# Reshaping a nanobody against a Haloferax TIM barrel protein

The target was a xylose isomerase-like TIM barrel domain-containing protein from Haloferax sp. Atlit-12N, possibly a single domain of it. The site lay near the start of the chain, where a short strand and a loop led into a helical surface.

Target sequence: MDTVVLPYLDAAHFDSAEAVTETAALVESVAVPLKDAGFDFCYHNHDHELTSVSGEYETALDLLAAELETVDLELDVGWVQAAGHDPVTFLERHADHIDLVHAKDIVTATRTPVEAGTGDVDFKAIEVAVRDAGCSWAIYEHDSPSDPLDSLSHGAGFLSAWKKR

The binder was a 119-residue nanobody (VHH), numbered here sequentially rather than by an antibody scheme.

Starting sequence: QVQLVESGGGLVQAGGSLRLSCAASGSDFIAFYDGWYRQAPGKQRELVATINLFGIINYADSVKGRFTISRDNAKNTVYLQMNSLKPEDTAVYYCRHYILQDDTLYLYWGQGTQVTVSS

This is the structural model for those sequences.
Amino acid sequence: MDTVVLPYLDAAHFDSAEAVTETAALVESVAVPLKDAGFDFCYHNHDHELTSVSGEYETALDLLAAELETVDLELDVGWVQAAGHDPVTFLERHADHIDLVHAKDIVTATRTPVEAGTGDVDFKAIEVAVRDAGCSWAIYEHDSPSDPLDSLSHGAGFLSAWKKR
Amino acid sequence: QVQLVESGGGLVQAGGSLRLSCAASGSDFIAFYDGWYRQAPGKQRELVATINLFGIINYADSVKGRFTISRDNAKNTVYLQMNSLKPEDTAVYYCRHYILQDDTLYLYWGQGTQVTVSS
């Protein structure tokens, strides 16, 4: 089954609980016919979705996840952590909605994406949470590498070493 | 970037008709989800009608059977045909477009157009 990923929603989608609810409805309206045609549909988060909204949910991304039925999240744990939230807790909270975990490292104090293993993300804790939740495993990627070829080689080596543990 | 240009509002007698248009300028985008909202004075803004990129349509219960949303993809224009208008349809009508461009889904609002239905 092929997967369609919506990689970015601009900030206006997350300005209020009403905006988030409307966004959930519109992406679901596209995802349902795609699923009937044999495609999965996912949204890949960044950090801006972890803004506060009114209501019972801590963040707009929490509300979005609760409102989605057909659409799954591709959860980027680095951006969750960069936004000041615990990616393990977030993953556990929304495991039923998360199709893929994107294993990205960051320096939390500067919110800077970095090479895997050089930042603040606890990949051992993430791996345990992914296994416990039964999610599909993560694909590493560096959004803003200093050298894209070196970053890609480093990410592949990191994932290989991780798998052998 | 993208601009939305609304037209077609105005004053009409109860039982009359109006057609609203909302044209999106620009190129190299996908109209992902488009719609019409309205806001009467002192009330919350409410959804009127939507159409997604597959042409799947949804209407608010208050307008079903009277209003028709349609889309001309060649002109990047969404229409709202409003028939059998009632005084309670009086509101500022806003178009809203969700446009997918360069891997980002953007949300745009029109400036609004006044529809006034007199008794």

None of these nanobodies was made or assayed, so every structure and outcome below is a computed prediction.

In the starting model, the binder's CDR1 and CDR2 loops covered target L26, S29, V30, P33 and L34. CDR3 ran along the target loop, pairing backbone to backbone with Y8 and D10, while binder R96 formed a salt bridge with target E22. Each round applied script-chosen replacements to the parent sequence, meaning the best design so far.

## Round 1: F32I

F32I was predicted to weaken binding greatly. In the parent sequence, this CDR1 phenylalanine rested against target L26 and V30, but the variant could not be placed reliably on the target. Isoleucine is also hydrophobic, so the ring's shape or reach may have mattered. F32 stayed.

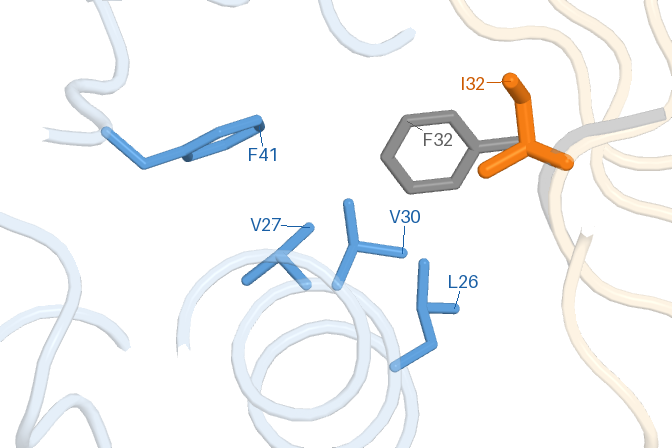
F32I overlaid on the earlier pose, with the old side chain gray, the new one orange, and target L26, V27, V30 and F41 blue. These views use one predicted model apiece and draw its polar contacts as dashes; some don't hold up in repeat predictions, and the text doesn't count them.

## Round 2: I30T + D34P + L53I

I30T + D34P + L53I gave a far poorer predicted binder and was discarded. CDR1 residues I30 and D34 had made no lasting target contact, while L53 in CDR2 had touched target V30. No dependable complex emerged. Proline may have distorted the backbone, but the replacements could not be judged separately.

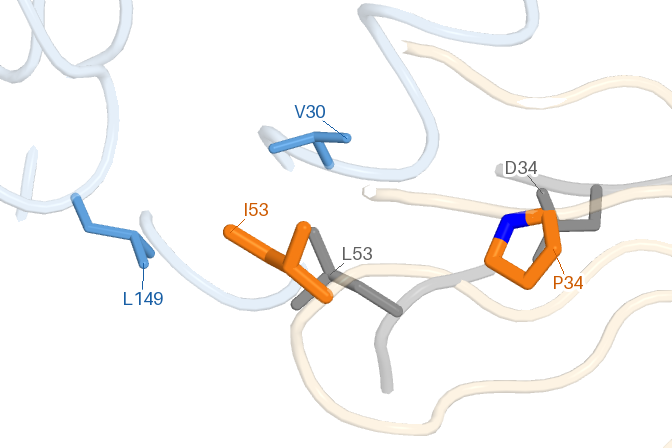
L53I and D34P, shown with target V30 and L149.

## Round 3: L107M

L107M was computed to be favorable. Leucine at this CDR3 position had contacted target A12, and methionine reached both A12 and H13. Its longer, unbranched side chain probably settled more easily along that small helix. The variant became the parent sequence.

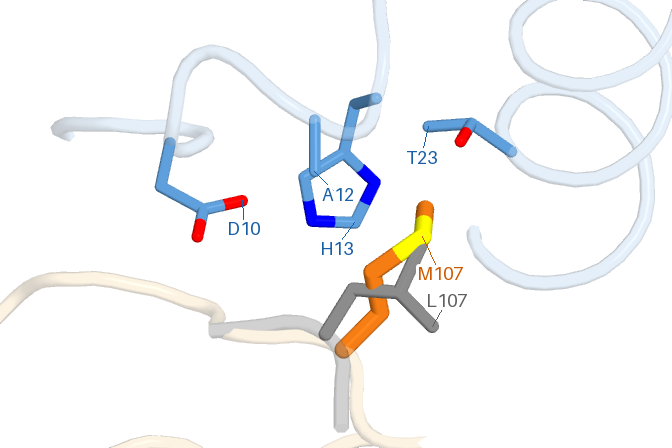
L107M beside target D10, A12, H13 and T23.

## Round 4: N52Q

N52Q underperformed badly in silico and was dropped. N52 in CDR2 had hydrogen-bonded to the backbone and side chain of target S29 while leaning on V30. Glutamine preserved the amide, yet the binder's position became uncertain, suggesting that an extra methylene was enough to spoil the geometry.

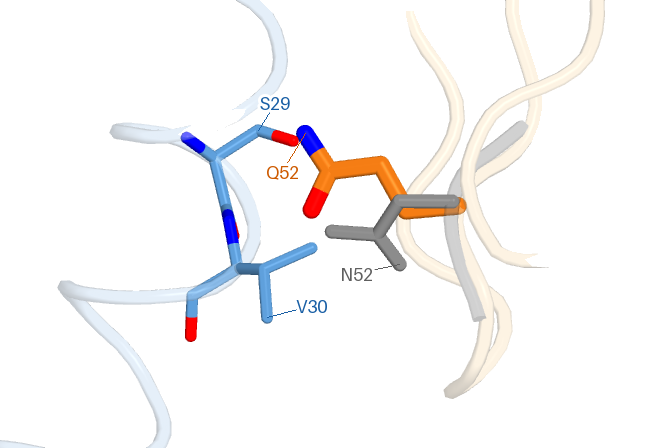
N52Q overlaid on the earlier pose near target S29 and V30.

## Round 5: F32L

F32L was predicted to be harmful. Leucine gave up the ring's contacts with target L26 and V30 and met L152 instead. Binder I30 picked up target L149, binder F54 picked up A156 and L159, and CDR3 lost touch with target L6 and P7. The binder appeared to have shifted, so F32 was retained.

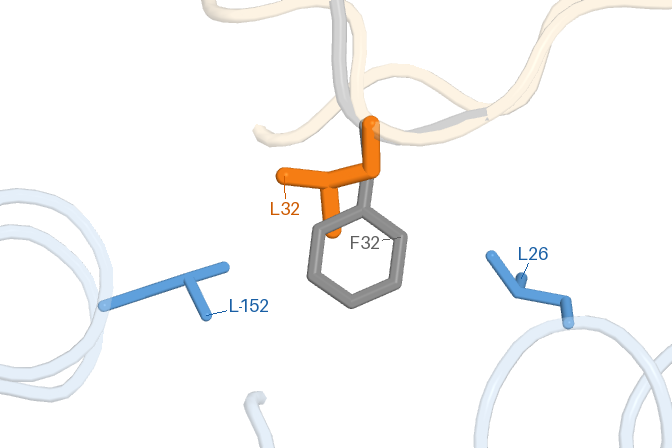
F32L with target L26 and L152, the old binder superimposed on the new pose.

## Round 6: F54M

F54M was computed to be strongly unfavorable and was rejected. The CDR2 phenylalanine had spanned target V30, P33 and L34, whereas the methionine variant found no convincing placement. A flexible chain may have been a poor substitute for a broad, rigid ring on this nonpolar patch.

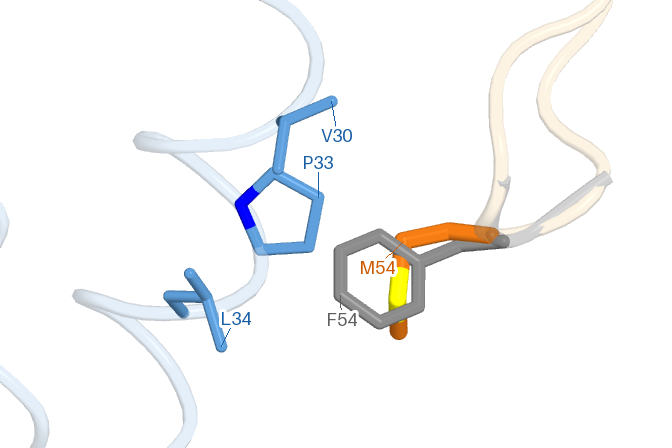
F54M overlaid on the earlier pose beside target V30, P33 and L34.

## Round 7: N52E

N52E made a much poorer predicted binder. Where asparagine had hydrogen-bonded to target S29, glutamate left no trustworthy interface to inspect. It is longer, charged and unable to donate a side-chain hydrogen bond, any of which could have hurt. The parent sequence stood.

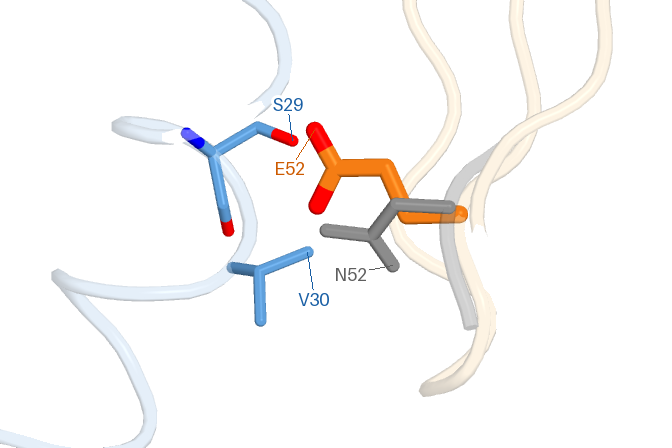
N52E overlaid on the earlier pose with target S29 and V30.

## Round 8: T104V

T104V was predicted to be harmless but offered no gain. Valine, similar in shape to threonine, kept this CDR3 position against target Y8 and D10, although binder L105 lost contact with target L6. The threonine hydroxyl seemed dispensable. The replacement was not carried forward.

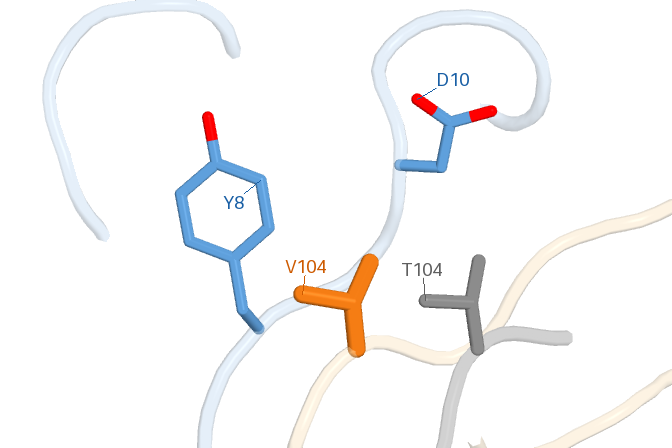
T104V next to target Y8 and D10.

## Round 9: I30T + N58T + Y98H

I30T + N58T + Y98H outperformed the parent sequence in silico, and all three were kept. Binder positions 30 and 58 had no persistent target contact before or after. In CDR3, Y98 had lain against target H13 and L26; histidine preserved the L26 contact and hydrogen-bonded to H13.

Nearby, the backbone of binder M107 gained a hydrogen bond to target D10, while binder L105 lost its contact with target H13. The new polar interactions offered a plausible explanation, but no replacement was tested alone.

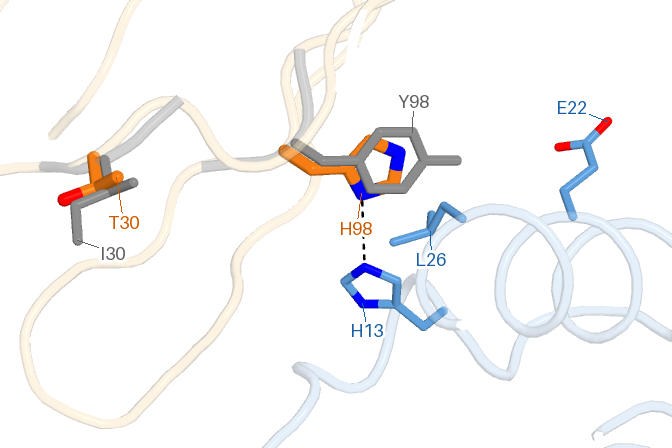
Y98H and I30T, shown with target H13, E22 and L26.

## Round 10: N52R

N52R was predicted to be very harmful and was set aside. The parent's asparagine had again been hydrogen-bonded to target S29, and with arginine the model settled on no clear arrangement. The long, charged side chain probably could not reproduce that close polar fit.

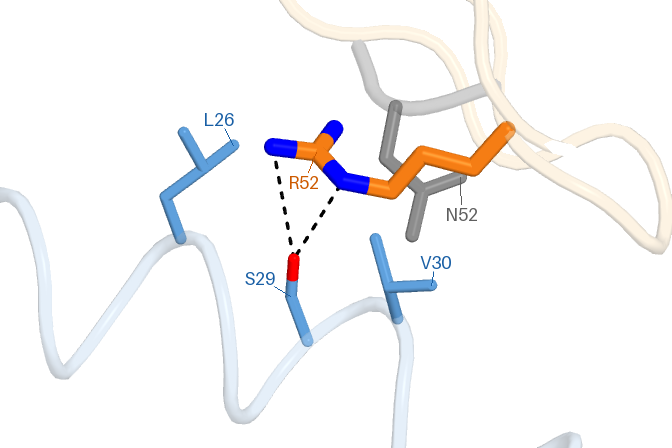
N52R near target L26, S29 and V30.

## Round 11: T104G

T104G was predicted to strengthen binding. Threonine had contacted target Y8 in the parent sequence. Glycine only grazed P7 and Y8, but binder Y106 now rested against Y8. Since valine had made little difference earlier, removing the branched side chain may have given CDR3 room or flexibility to adjust. G104 was carried forward.

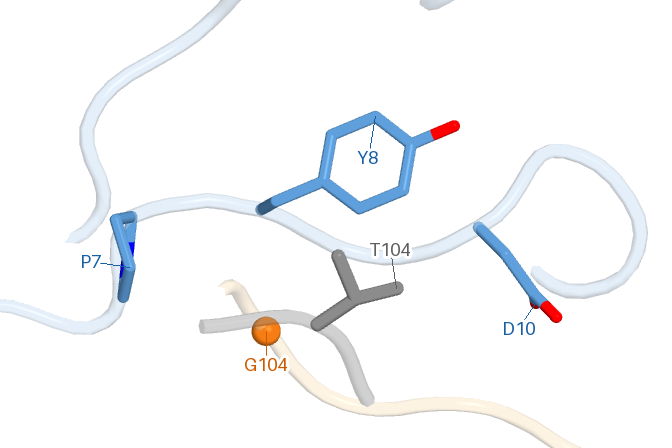
T104G beside target P7, Y8 and D10.

## Round 12: N52L + I56A + L105Y

N52L + I56A + L105Y was computed to be highly unfavorable, yielded no credible complex and was dropped. Leucine removed the amide that had bonded to target S29, while binder I56 had only brushed S29 and P33. Binder L105 had nestled against target L6 and L9, its backbone paired with Y8 and D10. Tyrosine might have crowded that spot, though the change at position 52 could have sufficed.

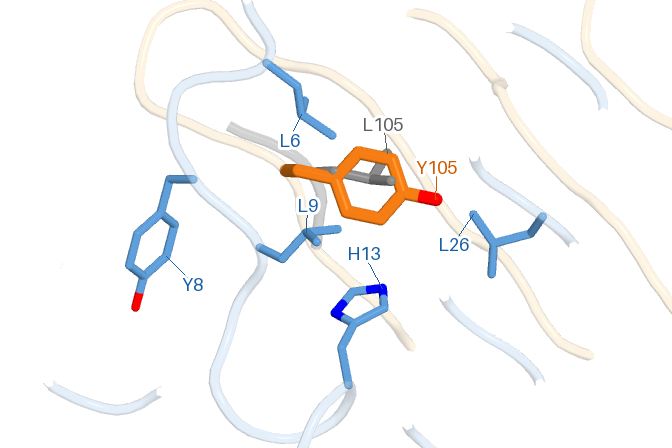
L105Y overlaid on the earlier pose among target L6, Y8, L9, H13 and L26.

## Round 13: N52I

N52I was predicted to weaken binding sharply. Asparagine had engaged target S29 and V30, and the variant's placement was unresolved. Isoleucine is close in size but cannot form side-chain hydrogen bonds. Together with the longer polar replacements, this suggested that both length and polarity mattered. N52 remained.

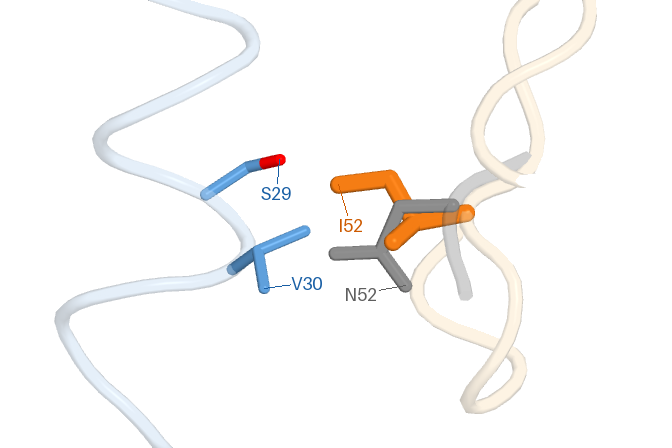
N52I overlaid on the earlier pose beside target S29 and V30.

## Round 14: L100H

L100H underperformed in silico and was not kept. This CDR3 leucine had made only glancing contact with target L6. Histidine lay against target L149, and binder I56 gained firmer contact with target P33. These contacts did not explain the decline.

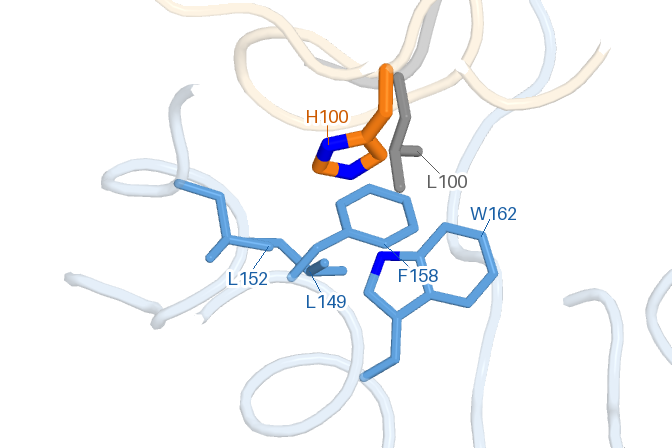
L100H with target L149, L152, F158 and W162, the old binder superimposed on the new pose.

## Round 15: I56L

I56L was computed to be roughly neutral. Both isomers merely skimmed target S29 and P33, so the branching of this CDR2 side chain probably mattered little. The parent sequence kept I56.

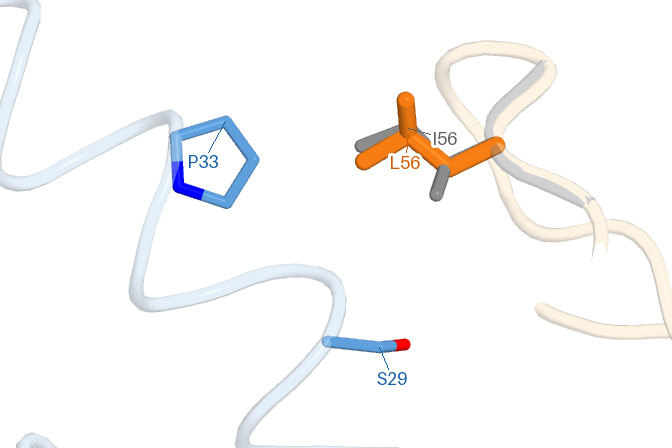
I56L with target S29 and P33, the old binder superimposed on the new pose.

## Round 16: F32Y + R96N + L105Y

F32Y + R96N + L105Y produced a far poorer predicted binder with no well-defined position, and it was rejected. The replacements added a hydroxyl to the ring facing target L26 and V30, removed the charge that had paired with target E22, and enlarged the residue beside target L6 and L9. Any of them could have contributed.

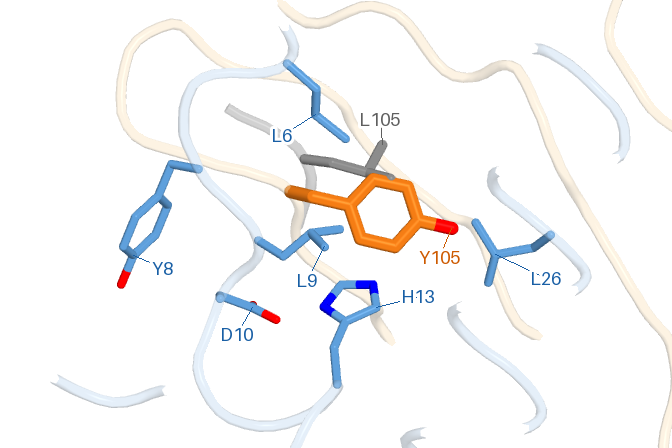
L105Y overlaid on the earlier pose with target L6, Y8, L9, D10, H13 and L26.

## The best design

The best design came from round 11 and carried I30T + N58T + Y98H + T104G + L107M. It was a far better predicted binder than the starting nanobody, with a confidently modelled interface.

Final sequence: QVQLVESGGGLVQAGGSLRLSCAASGSDFTAFYDGWYRQAPGKQRELVATINLFGIITYADSVKGRFTISRDNAKNTVYLQMNSLKPEDTAVYYCRHHILQDDGLYMYWGQGTQVTVSS

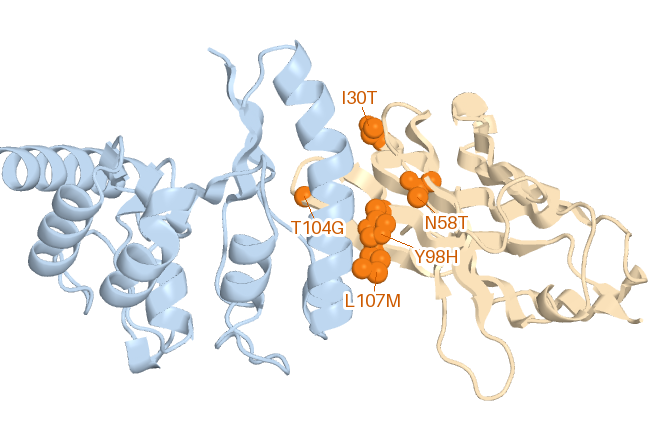
The final complex, with the target pale blue, the binder pale orange, and side chains that differ from the start as orange spheres.

## What this target wants from a binder

On the target helix, the predictions favored phenylalanine at binder positions 32 and 54, covering the nonpolar surface of L26, V30, P33 and L34 alongside binder Y33 and L53. They also favored asparagine at position 52, whose short amide hydrogen-bonded to target S29.

In CDR3, the preferred model paired R96 with target E22 and set L105 against target L6 and L9, with its backbone bonded to the target loop, although neither residue was varied alone. Glycine at 104 and flexible methionine at 107 each improved predicted binding. Histidine at 98 offered target H13 a hydrogen bond, but was assessed only in combination.

The predictions argued against aliphatic substitutes for the rings at 32 and 54, longer, charged or nonpolar residues at 52, and histidine at 100. Proline at 34 and tyrosine at 105 remained suspect, having appeared only in unfavorable combinations.